The target is a bacterial serine acetyltransferase: MLDAYRLYFIARNQYLKRNFRIAKIITKINNLVHNSNIPHTAQIGENSSFGYGGIGVVLHKNCIIGKKCVIGQGCTIGGRAGHGGPPVIGDNVYIGPGARLLGDFKIGNNVVIGANAVVIKDVPDNSVVGGVPARILGTDPSRYLKIE

The starting design is a 94-residue minibinder: SLEEKKEQILQNERLKKMISEAGNSEKLKEAIQEVFLFMAILLDEGAYTEEDKRVFAKHLESLRKQIEKNKEAGGNVSKAEKLYKLVVELFESN

The two are predicted to dock like this:
Amino acid sequence: MLDAYRLYFIARNQYLKRNFRIAKIITKINNLVHNSNIPHTAQIGENSSFGYGGIGVVLHKNCIIGKKCVIGQGCTIGGRAGHGGPPVIGDNVYIGPGARLLGDFKIGNNVVIGANAVVIKDVPDNSVVGGVPARILGTDPSRYLKIE
Amino acid sequence: SLEEKKEQILQNERLKKMISEAGNSEKLKEAIQEVFLFMAILLDEGAYTEEDKRVFAKHLESLRKQIEKNKEAGGNVSKAEKLYKLVVELFESN
């Protein structure tokens, strides 16, 4: 079965070839089938994936997500009123289920974001963050990620 | 690869044949999955033959029939109808 990332990837490729109508239709199919909002205009790096088929995921049309990321179900990545956005997210980031990444900031590489965390500011490389608002809980994500 | 995708389809078809006796709602789910898989393979390749179009059209017609059958049985087919409409629009734009 084609997962949400694969349909996103196909729609994105059509978009980059300037087949805008086709890209839009594929995105509508993806969102309908997976109960998500994953726009083909978002940049999502290769080998990234969505938890539980991306159910409840809402991505900003301009968000940038790196390679080898895991985007948990129910996550929102978007702007924050009065603060801009969306954030830019690095490589090898685990975004726990229900997390909210809201505003104009950067998340580094090799980061773990805990379930239901609300991230509203920069997160350095090699961090584990959680809570509302999120704070750094540790600097050793290797328990959750393979660090290369 | 195309070969890996074709193998997945063949395995799905065999599994769906084993389950196809479950009822009309199961046949509708199977028809949706078949259309979805064929659509995705054809779009991933970027080009397809007139024979591919004929095969895909047969899957679309099967989906249409299952939607109509389930609707007559009182089922909620609104999501399947939206999907069918989008897939028909996509197929005709190519």
């Amino acid at each position: 079965m084609l997962d949400a990332y694969r349909l996103y990837f196909i729609a994105r490729n059509q978009y980059l070839k300037r087949n805008f109508r086709i890209a839009k239709i594929i995105t509508k199919i993806n969102n309908l089938v997976h109960n998500s909002n994953i726009p083909h205009t978002a940049q999502i790096g290769e080998n990234s994936s969505f938890g539980y088929g991306g159910i409840g995921v809402v991505l900003h049309k301009n968000c940038i997500i790196g390679k080898k990321c895991v985007i948990g179900q129910g996550c929102t990545i978007g702007g924050r009123a009065g603060h801009g956005g969306p954030p830019v997210i690095g490589d090898n980031v685990y975004i726990g289920p229900g997390a909210r990444l809201l505003g104009d900031f950067k998340i580094g590489n090799n980061v773990v974001i805990g379930a239901n965390a609300v991230v509203i500011k920069d997160v350095p490389d090699n961090s584990v963050v959680g809570g509302v608002p999120a704070r750094i809980l540790g600097t050793d994500p290797s328990r959750y990620l393979k660090i290369e | 690869s195309l070969e890996e995708k074709k193998e997945q389809i063949l395995q799905n078809e065999r599994l769906k044949k084993m389950i196809s006796e479950a009822g009309n709602s199961e046949k509708l789910k199977e028809a949706i999955q078949e259309v979805f898989l064929f659509m995705a393979i054809l779009l991933d390749e970027g080009a397809y033959t007139e024979e591919d179009k004929r095969v895909f059209a047969k899957h679309l017609e099967s989906l249409r029939k299952q939607i109509e059958k389930n609707k007559e049985a009182g089922g909620n087919v609104s999501k399947a109808e939206k999907l069918y409409k989008l897939v028909v629009e996509l197929f005709e734009s190519n």

The site is a mostly helical surface, with hydrophobic target residues such as L2, I25, I29 and L32 alongside the positively charged R6, R21 and K28. The binder meets it with helices 2 and 4. All structures and binding effects here are computed, not measured. Each mutant makes two substitutions in the binder and is compared with the best design so far.

## Mutant 1: D44->W/L83->I

Binder D44 forms a salt bridge with target R6, while L83 grazes target I29 and L32. What happens with a bulky tryptophan at 44 and isoleucine at 83?

Result: The modelled interaction gets weaker, and the binder cannot be placed reliably. Losing the charge pair may contribute.

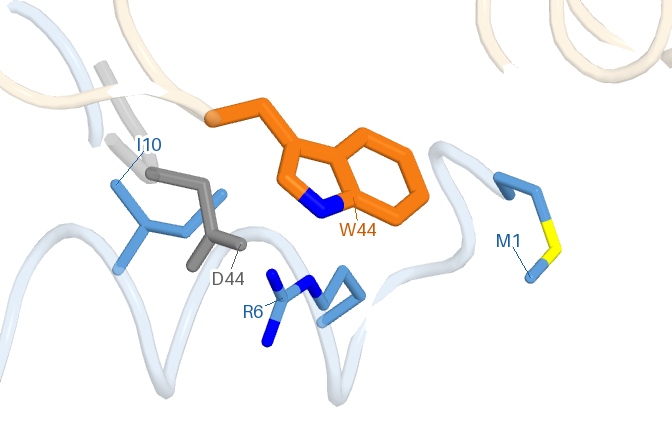
D44->W near target M1, R6 and I10, with the old side chain gray, the new one orange and target residues blue. In every panel, a dashed line is a polar contact in that particular model; only those that persist from model to model count as bonds in the text.

## Mutant 2: E89->S/L90->F

Binder E89 and L90 both rest on target I25, and E89 also pairs with target R21. How do a small serine and an aromatic ring compare?

Result: They weaken the modelled interaction and leave the pose uncertain. Serine cannot keep the salt bridge, and the ring may be too bulky.

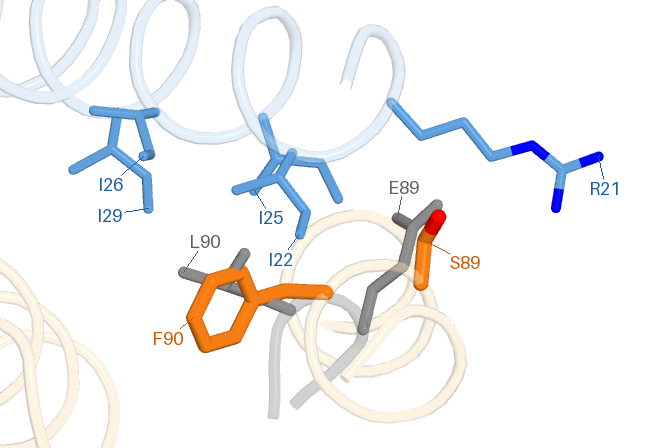
E89->S/L90->F beside target R21, I22, I25, I26 and I29.

## Mutant 3: D44->E/L90->K

What if the acid paired with target R6 grows by one carbon, and the leucine against target I25 becomes lysine?

Result: The modelled interaction gets much weaker, with no dependable pose. A charge on a hydrophobic patch is a plausible cause, though the longer acid could also matter.

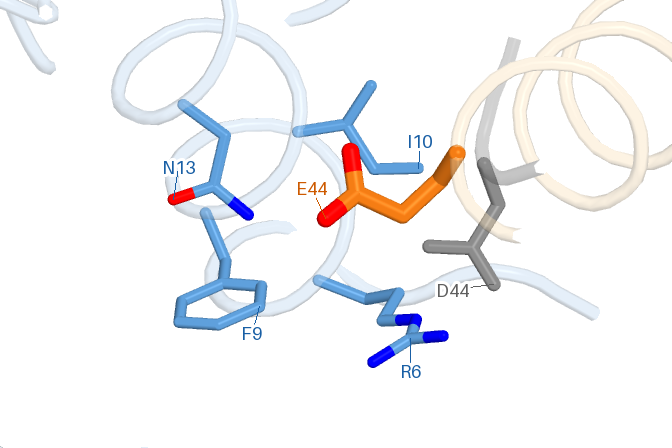
D44->E laid onto the earlier design's pose, near target R6, F9, I10 and N13.

## Mutant 4: L83->M/L90->P

In binder helix 4, L83 lightly touches target I29 and L32, and L90 meets target I25. What do methionine and proline do here?

Result: The modelled interaction weakens, and no clear pose emerges. Proline lacks the backbone NH needed for helical hydrogen bonding, so it may distort helix 4.

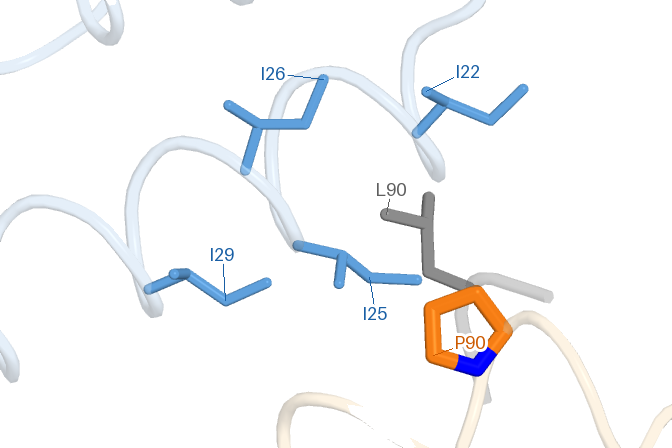
L90->P overlaid on the earlier design's pose, with target I22, I25, I26 and I29.

## Mutant 5: D44->L/E89->D

Binder D44 and E89 form salt bridges with target R6 and R21, respectively. What follows when the first turns hydrophobic and the second gets shorter?

Result: A weaker modelled interaction follows, without a trustworthy pose. Leucine cannot form a salt bridge, and aspartate may fall short of R21.

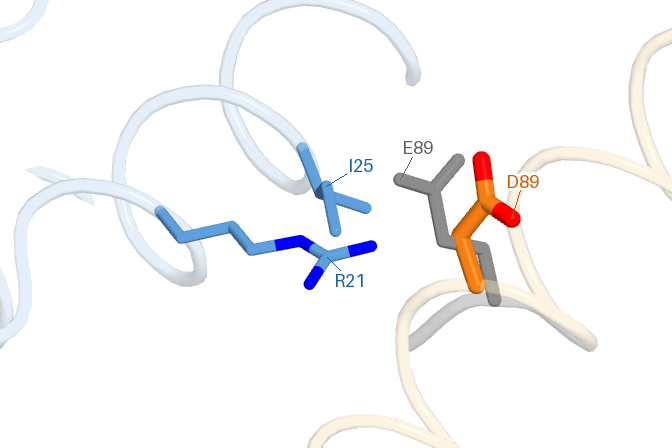
E89->D beside target R21 and I25.

## Mutant 6: F56->M/L90->F

Binder F56, in helix 3, has no consistent target contact, whereas L90 lies against target I25. What if 56 loses a ring and 90 gains one?

Result: The modelled interaction becomes far weaker, and the placement is uncertain. The drop exceeds that of mutant 2, which shares L90->F, hinting that F56 supports the binder's fold.

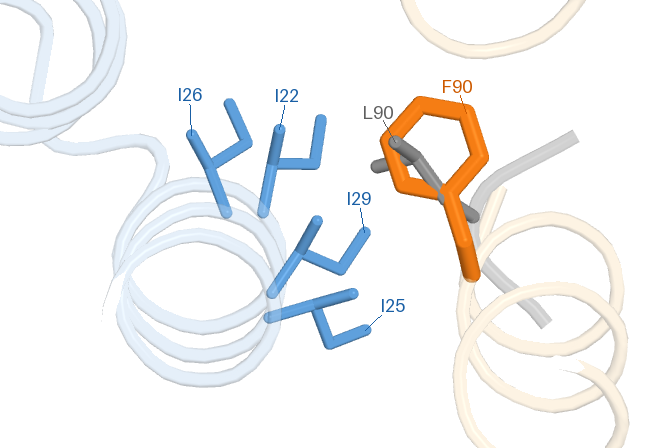
L90->F among target I22, I25, I26 and I29.

## Mutant 7: K82->E/L90->F

Binder K82 leans on target L32, and L90 on target I25. How does the ring at 90 fare alongside a charge reversal at 82?

Result: This pair weakens the modelled interaction and gives no reliable pose. Every mutant carrying F90 has lost ground, suggesting a poor fit, although none tests it alone.

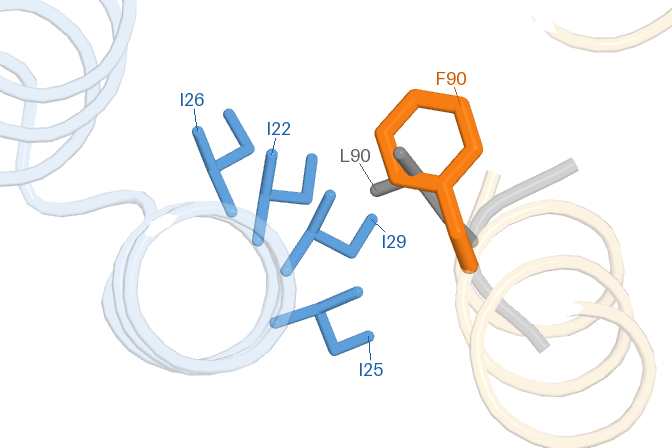
L90->F with target I22, I25, I26 and I29.

## Mutant 8: Q8->E/K79->E

Binder Q8, in helix 1, makes no lasting contact with the target, while K79, in helix 4, touches target L32. What if both become glutamate?

Result: The modelled interaction gets weaker, with the pose unresolved. Lysine's long hydrocarbon stem may cover L32 better than glutamate can.

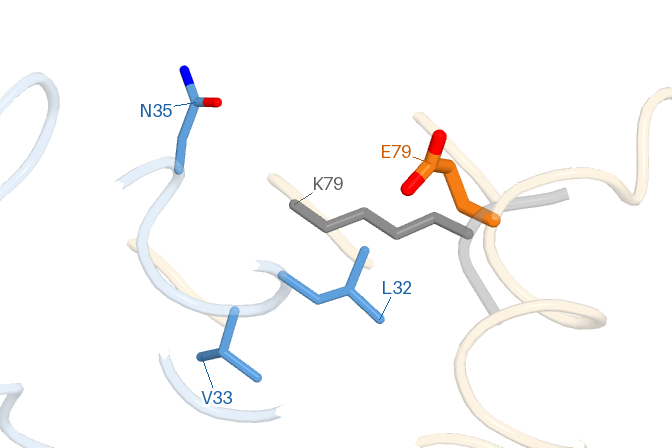
K79->E near target L32, V33 and N35.

## Mutant 9: L43->F/L90->I

Binder L43, in helix 2, brushes target I10 and I26, and L90 sits on target I25. Does shape matter if both stay hydrophobic?

Result: Apparently so, as the modelled interaction weakens. With no firm pose, crowding by the ring and a poorer fit of isoleucine both remain possible. The starting design is still the best design so far.

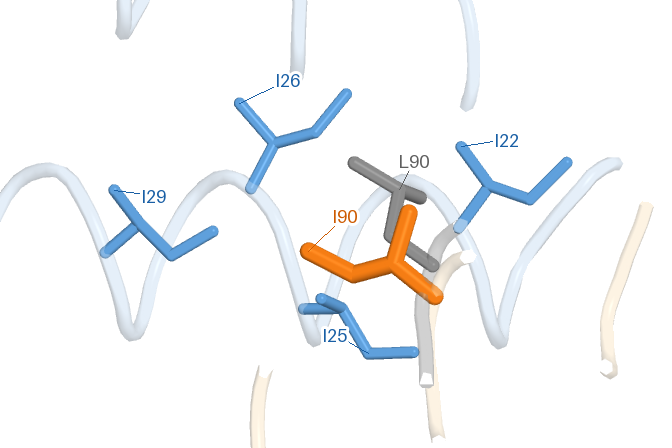
L90->I beside target I22, I25, I26 and I29.

## Mutant 10: R54->K/K85->E

Neither R54 in binder helix 3 nor K85 in helix 4 touches the target consistently. What comes of keeping one positive charge and reversing the other?

Result: The modelled interaction gets stronger, and both substitutions are carried forward. Neither new residue holds a target contact, so contacts do not explain the gain. A more negative binder may suit this positively charged site.

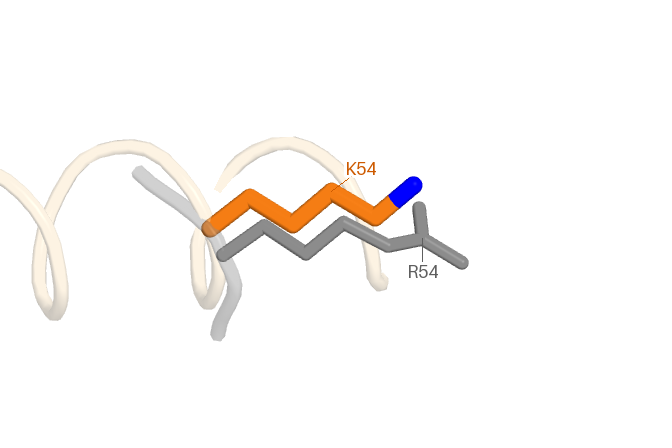
R54->K, with no target residue close enough to draw.

## Mutant 11: K27->Q/S62->A

Binder K27 in helix 2 and S62 in helix 3 also lack stable target contacts. What do glutamine and alanine change?

Result: The modelled interaction gets much stronger, making this the best design so far. The pose shifts: binder Q33 gains target L2, and binder F36 leaves target V33 and gains I26 and I29. Binder M39 and A40 let go of target I29 and L2, respectively.

Neither new side chain settles on the target, so the effect is probably indirect. Alanine favors helices more than serine does, and glutamine removes another positive charge, but their contributions cannot be separated.

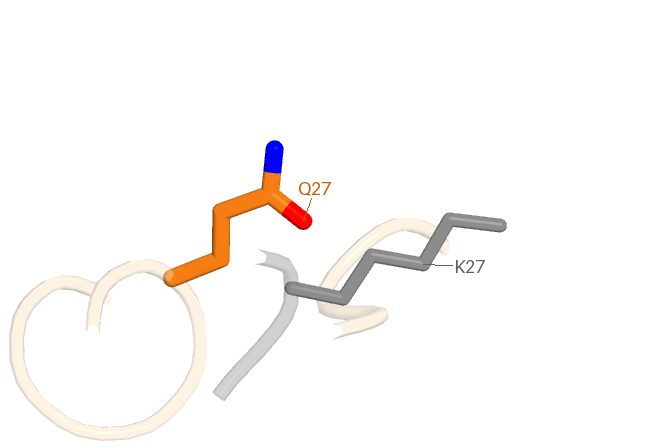
K27->Q, with no target residue near enough to show.

## Mutant 12: D44->E/L86->F

In the best design so far, binder D44 touches target I10 and hydrogen-bonds to N13, while L86 lies against target K28 and I29. What if both side chains grow?

Result: The modelled interaction weakens sharply. E44 keeps both partners, but F86 trades target K28 for L32, and binder A40 loses target I10. The extra bulk may keep the helices from seating closely.

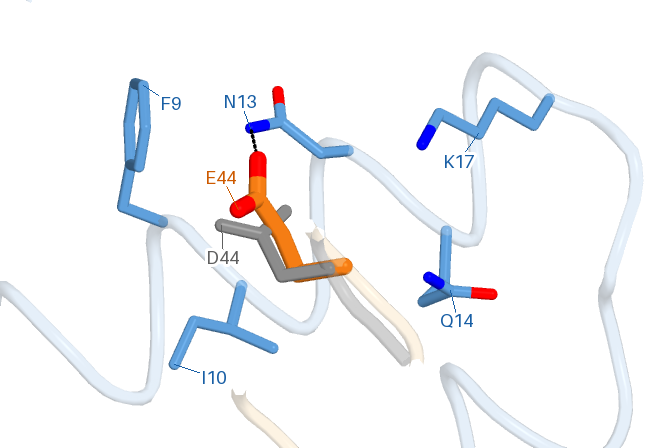
D44->E among target F9, I10, N13, Q14 and K17.

## Mutant 13: F36->Y/L86->A

Binder F36 nestles among target L2, L7, I26 and I29, and L86 covers target K28 and I29. What happens when the ring gains a hydroxyl and the leucine shrinks?

Result: The modelled interaction is far weaker, with no credible pose. The hydroxyl may be costly to bury, and alanine probably leaves a gap.

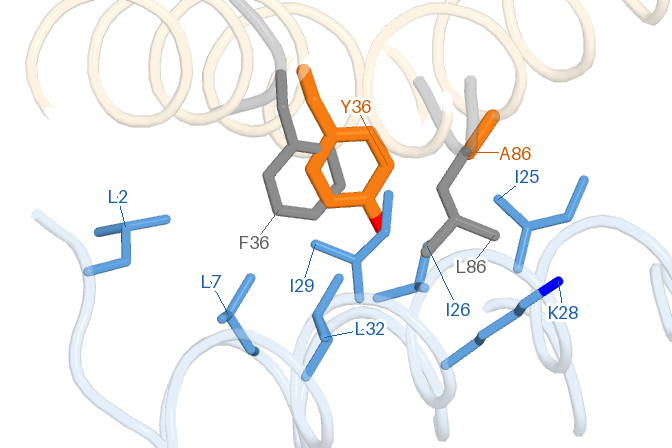
F36->Y/L86->A with target L2, L7, I25, I26, K28, I29 and L32.

## Mutant 14: L90->V/S93->L

Binder L90 now reaches target I22, I25 and I26, and S93, a turn further along helix 4, hydrogen-bonds to target R21. What does moving hydrophobic bulk from 90 to 93 do?

Result: It makes the modelled interaction much weaker. V90 keeps only I25, and L93 touches R21 and I22 without the hydrogen bond. Binder L86 gains target I25, but F36 loses target L2 and E89 loses its salt bridge to R21. Valine seems too short for this patch, and the lost polar contacts may add to the cost.

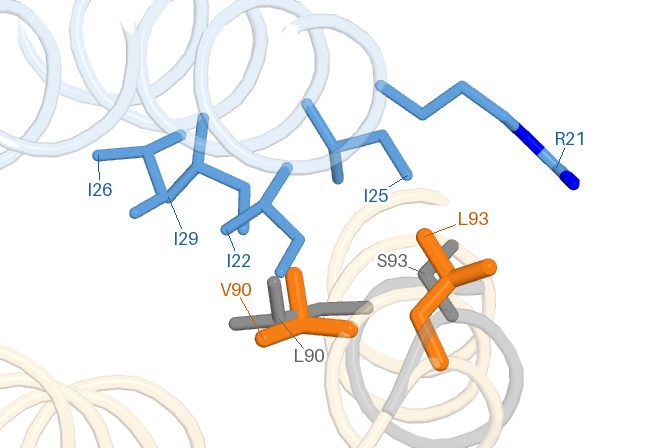
L90->V/S93->L beside target R21, I22, I25, I26 and I29.

## Mutant 15: S93->V/N94->H

Binder S93 hydrogen-bonds to target R21, and the terminal N94 just reaches target I22. How do valine and histidine compare?

Result: The modelled interaction is essentially unchanged, and the pair is not kept. V93 contacts target R21, I22 and I25, while H94 still only skims I22. Added packing may offset the lost hydrogen bond.

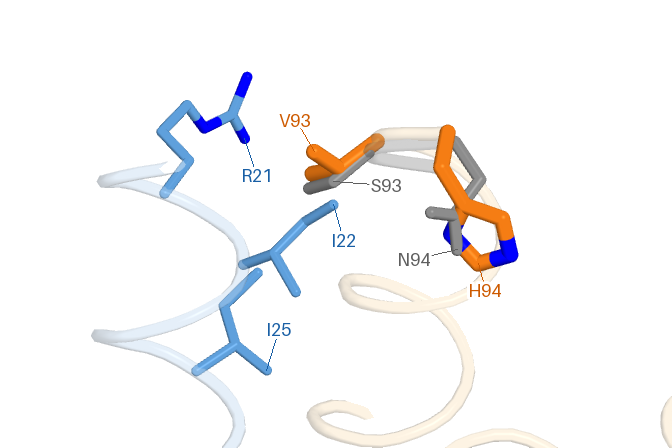
S93->V/N94->H near target R21, I22 and I25.

## Mutant 16: D44->P/S93->D

Binder D44 and S93 hydrogen-bond to target N13 and R21, respectively. What happens with proline at 44 and an acid at 93?

Result: The modelled interaction gets much weaker, and the pose is in doubt. Aspartate could in principle pair with R21, so proline disturbing helix 2 is the likelier cause.

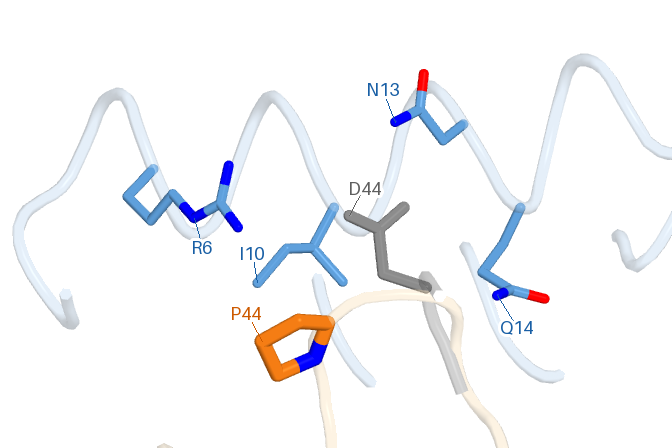
D44->P near target R6, I10, N13 and Q14.

## Mutant 17: D44->V/L86->I

Binder D44 meets target I10 and N13, and L86 meets target K28 and I29. What if both become hydrophobic residues that branch next to the backbone?

Result: The pair greatly weakens the modelled interaction, leaving no reliable placement. Valine's side chain cannot hydrogen-bond to N13, and such branching may fit either helix poorly.

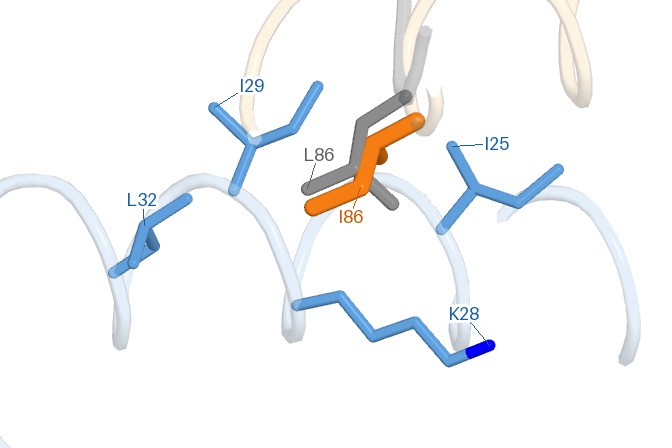
L86->I beside target I25, K28, I29 and L32.

## Mutant 18: D44->T/L86->A

What if polar threonine replaces the aspartate bonded to target N13, and alanine replaces the leucine on target K28 and I29?

Result: The modelled interaction is much weaker, without a convincing pose. Both mutants with A86 fall steeply, which fits a need for leucine's packing, though threonine may contribute here.

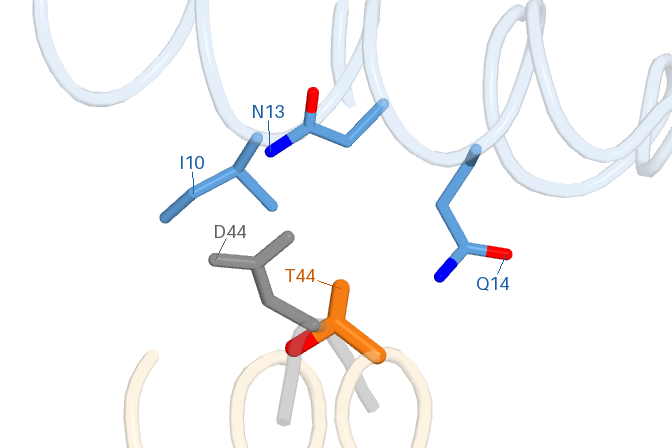
D44->T near target I10, N13 and Q14.

## What this target wants

The best design overall carries K27->Q/R54->K/S62->A/K85->E, and its modelled interaction is far stronger than that of the starting design.

Its sequence is: SLEEKKEQILQNERLKKMISEAGNSEQLKEAIQEVFLFMAILLDEGAYTEEDKKVFAKHLEALRKQIEKNKEAGGNVSKAEKLYELVVELFESN

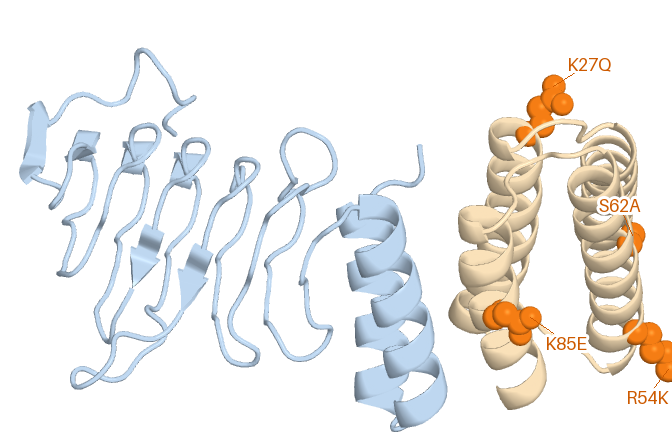
The final complex, with the target pale blue, the binder pale orange and the side chains that differ from the start as orange spheres.

The predictions favor a closely fitted hydrophobic center. Binder F36 sets a nonpolar ring among target L2, L7, I26 and I29, while leucines 83, 86 and 90 follow the target helix from I22 to L32. Around them, binder Q33 and L37 cover target L2, and binder A40, I41 and K82 rest on target I10, R6 and L32, respectively.

At the edges, they favor well-placed polar groups: a short acid at binder 44 for target N13, the backbone of binder L43 for target Q14, and glutamate at binder 89 for target R21. Binder S93 also bonds to R21, though valine is tolerated there alongside H94.

Since the substitutions come in pairs, rules for single positions remain inferences. Still, the predictions argue against reshaping the leucines at 86 and 90, replacing D44, adding polarity to the hydrophobic center or putting proline in the contacting helices. They favor keeping the contact residues and adjusting positions away from the interface, where less positive charge and better helix formers may help.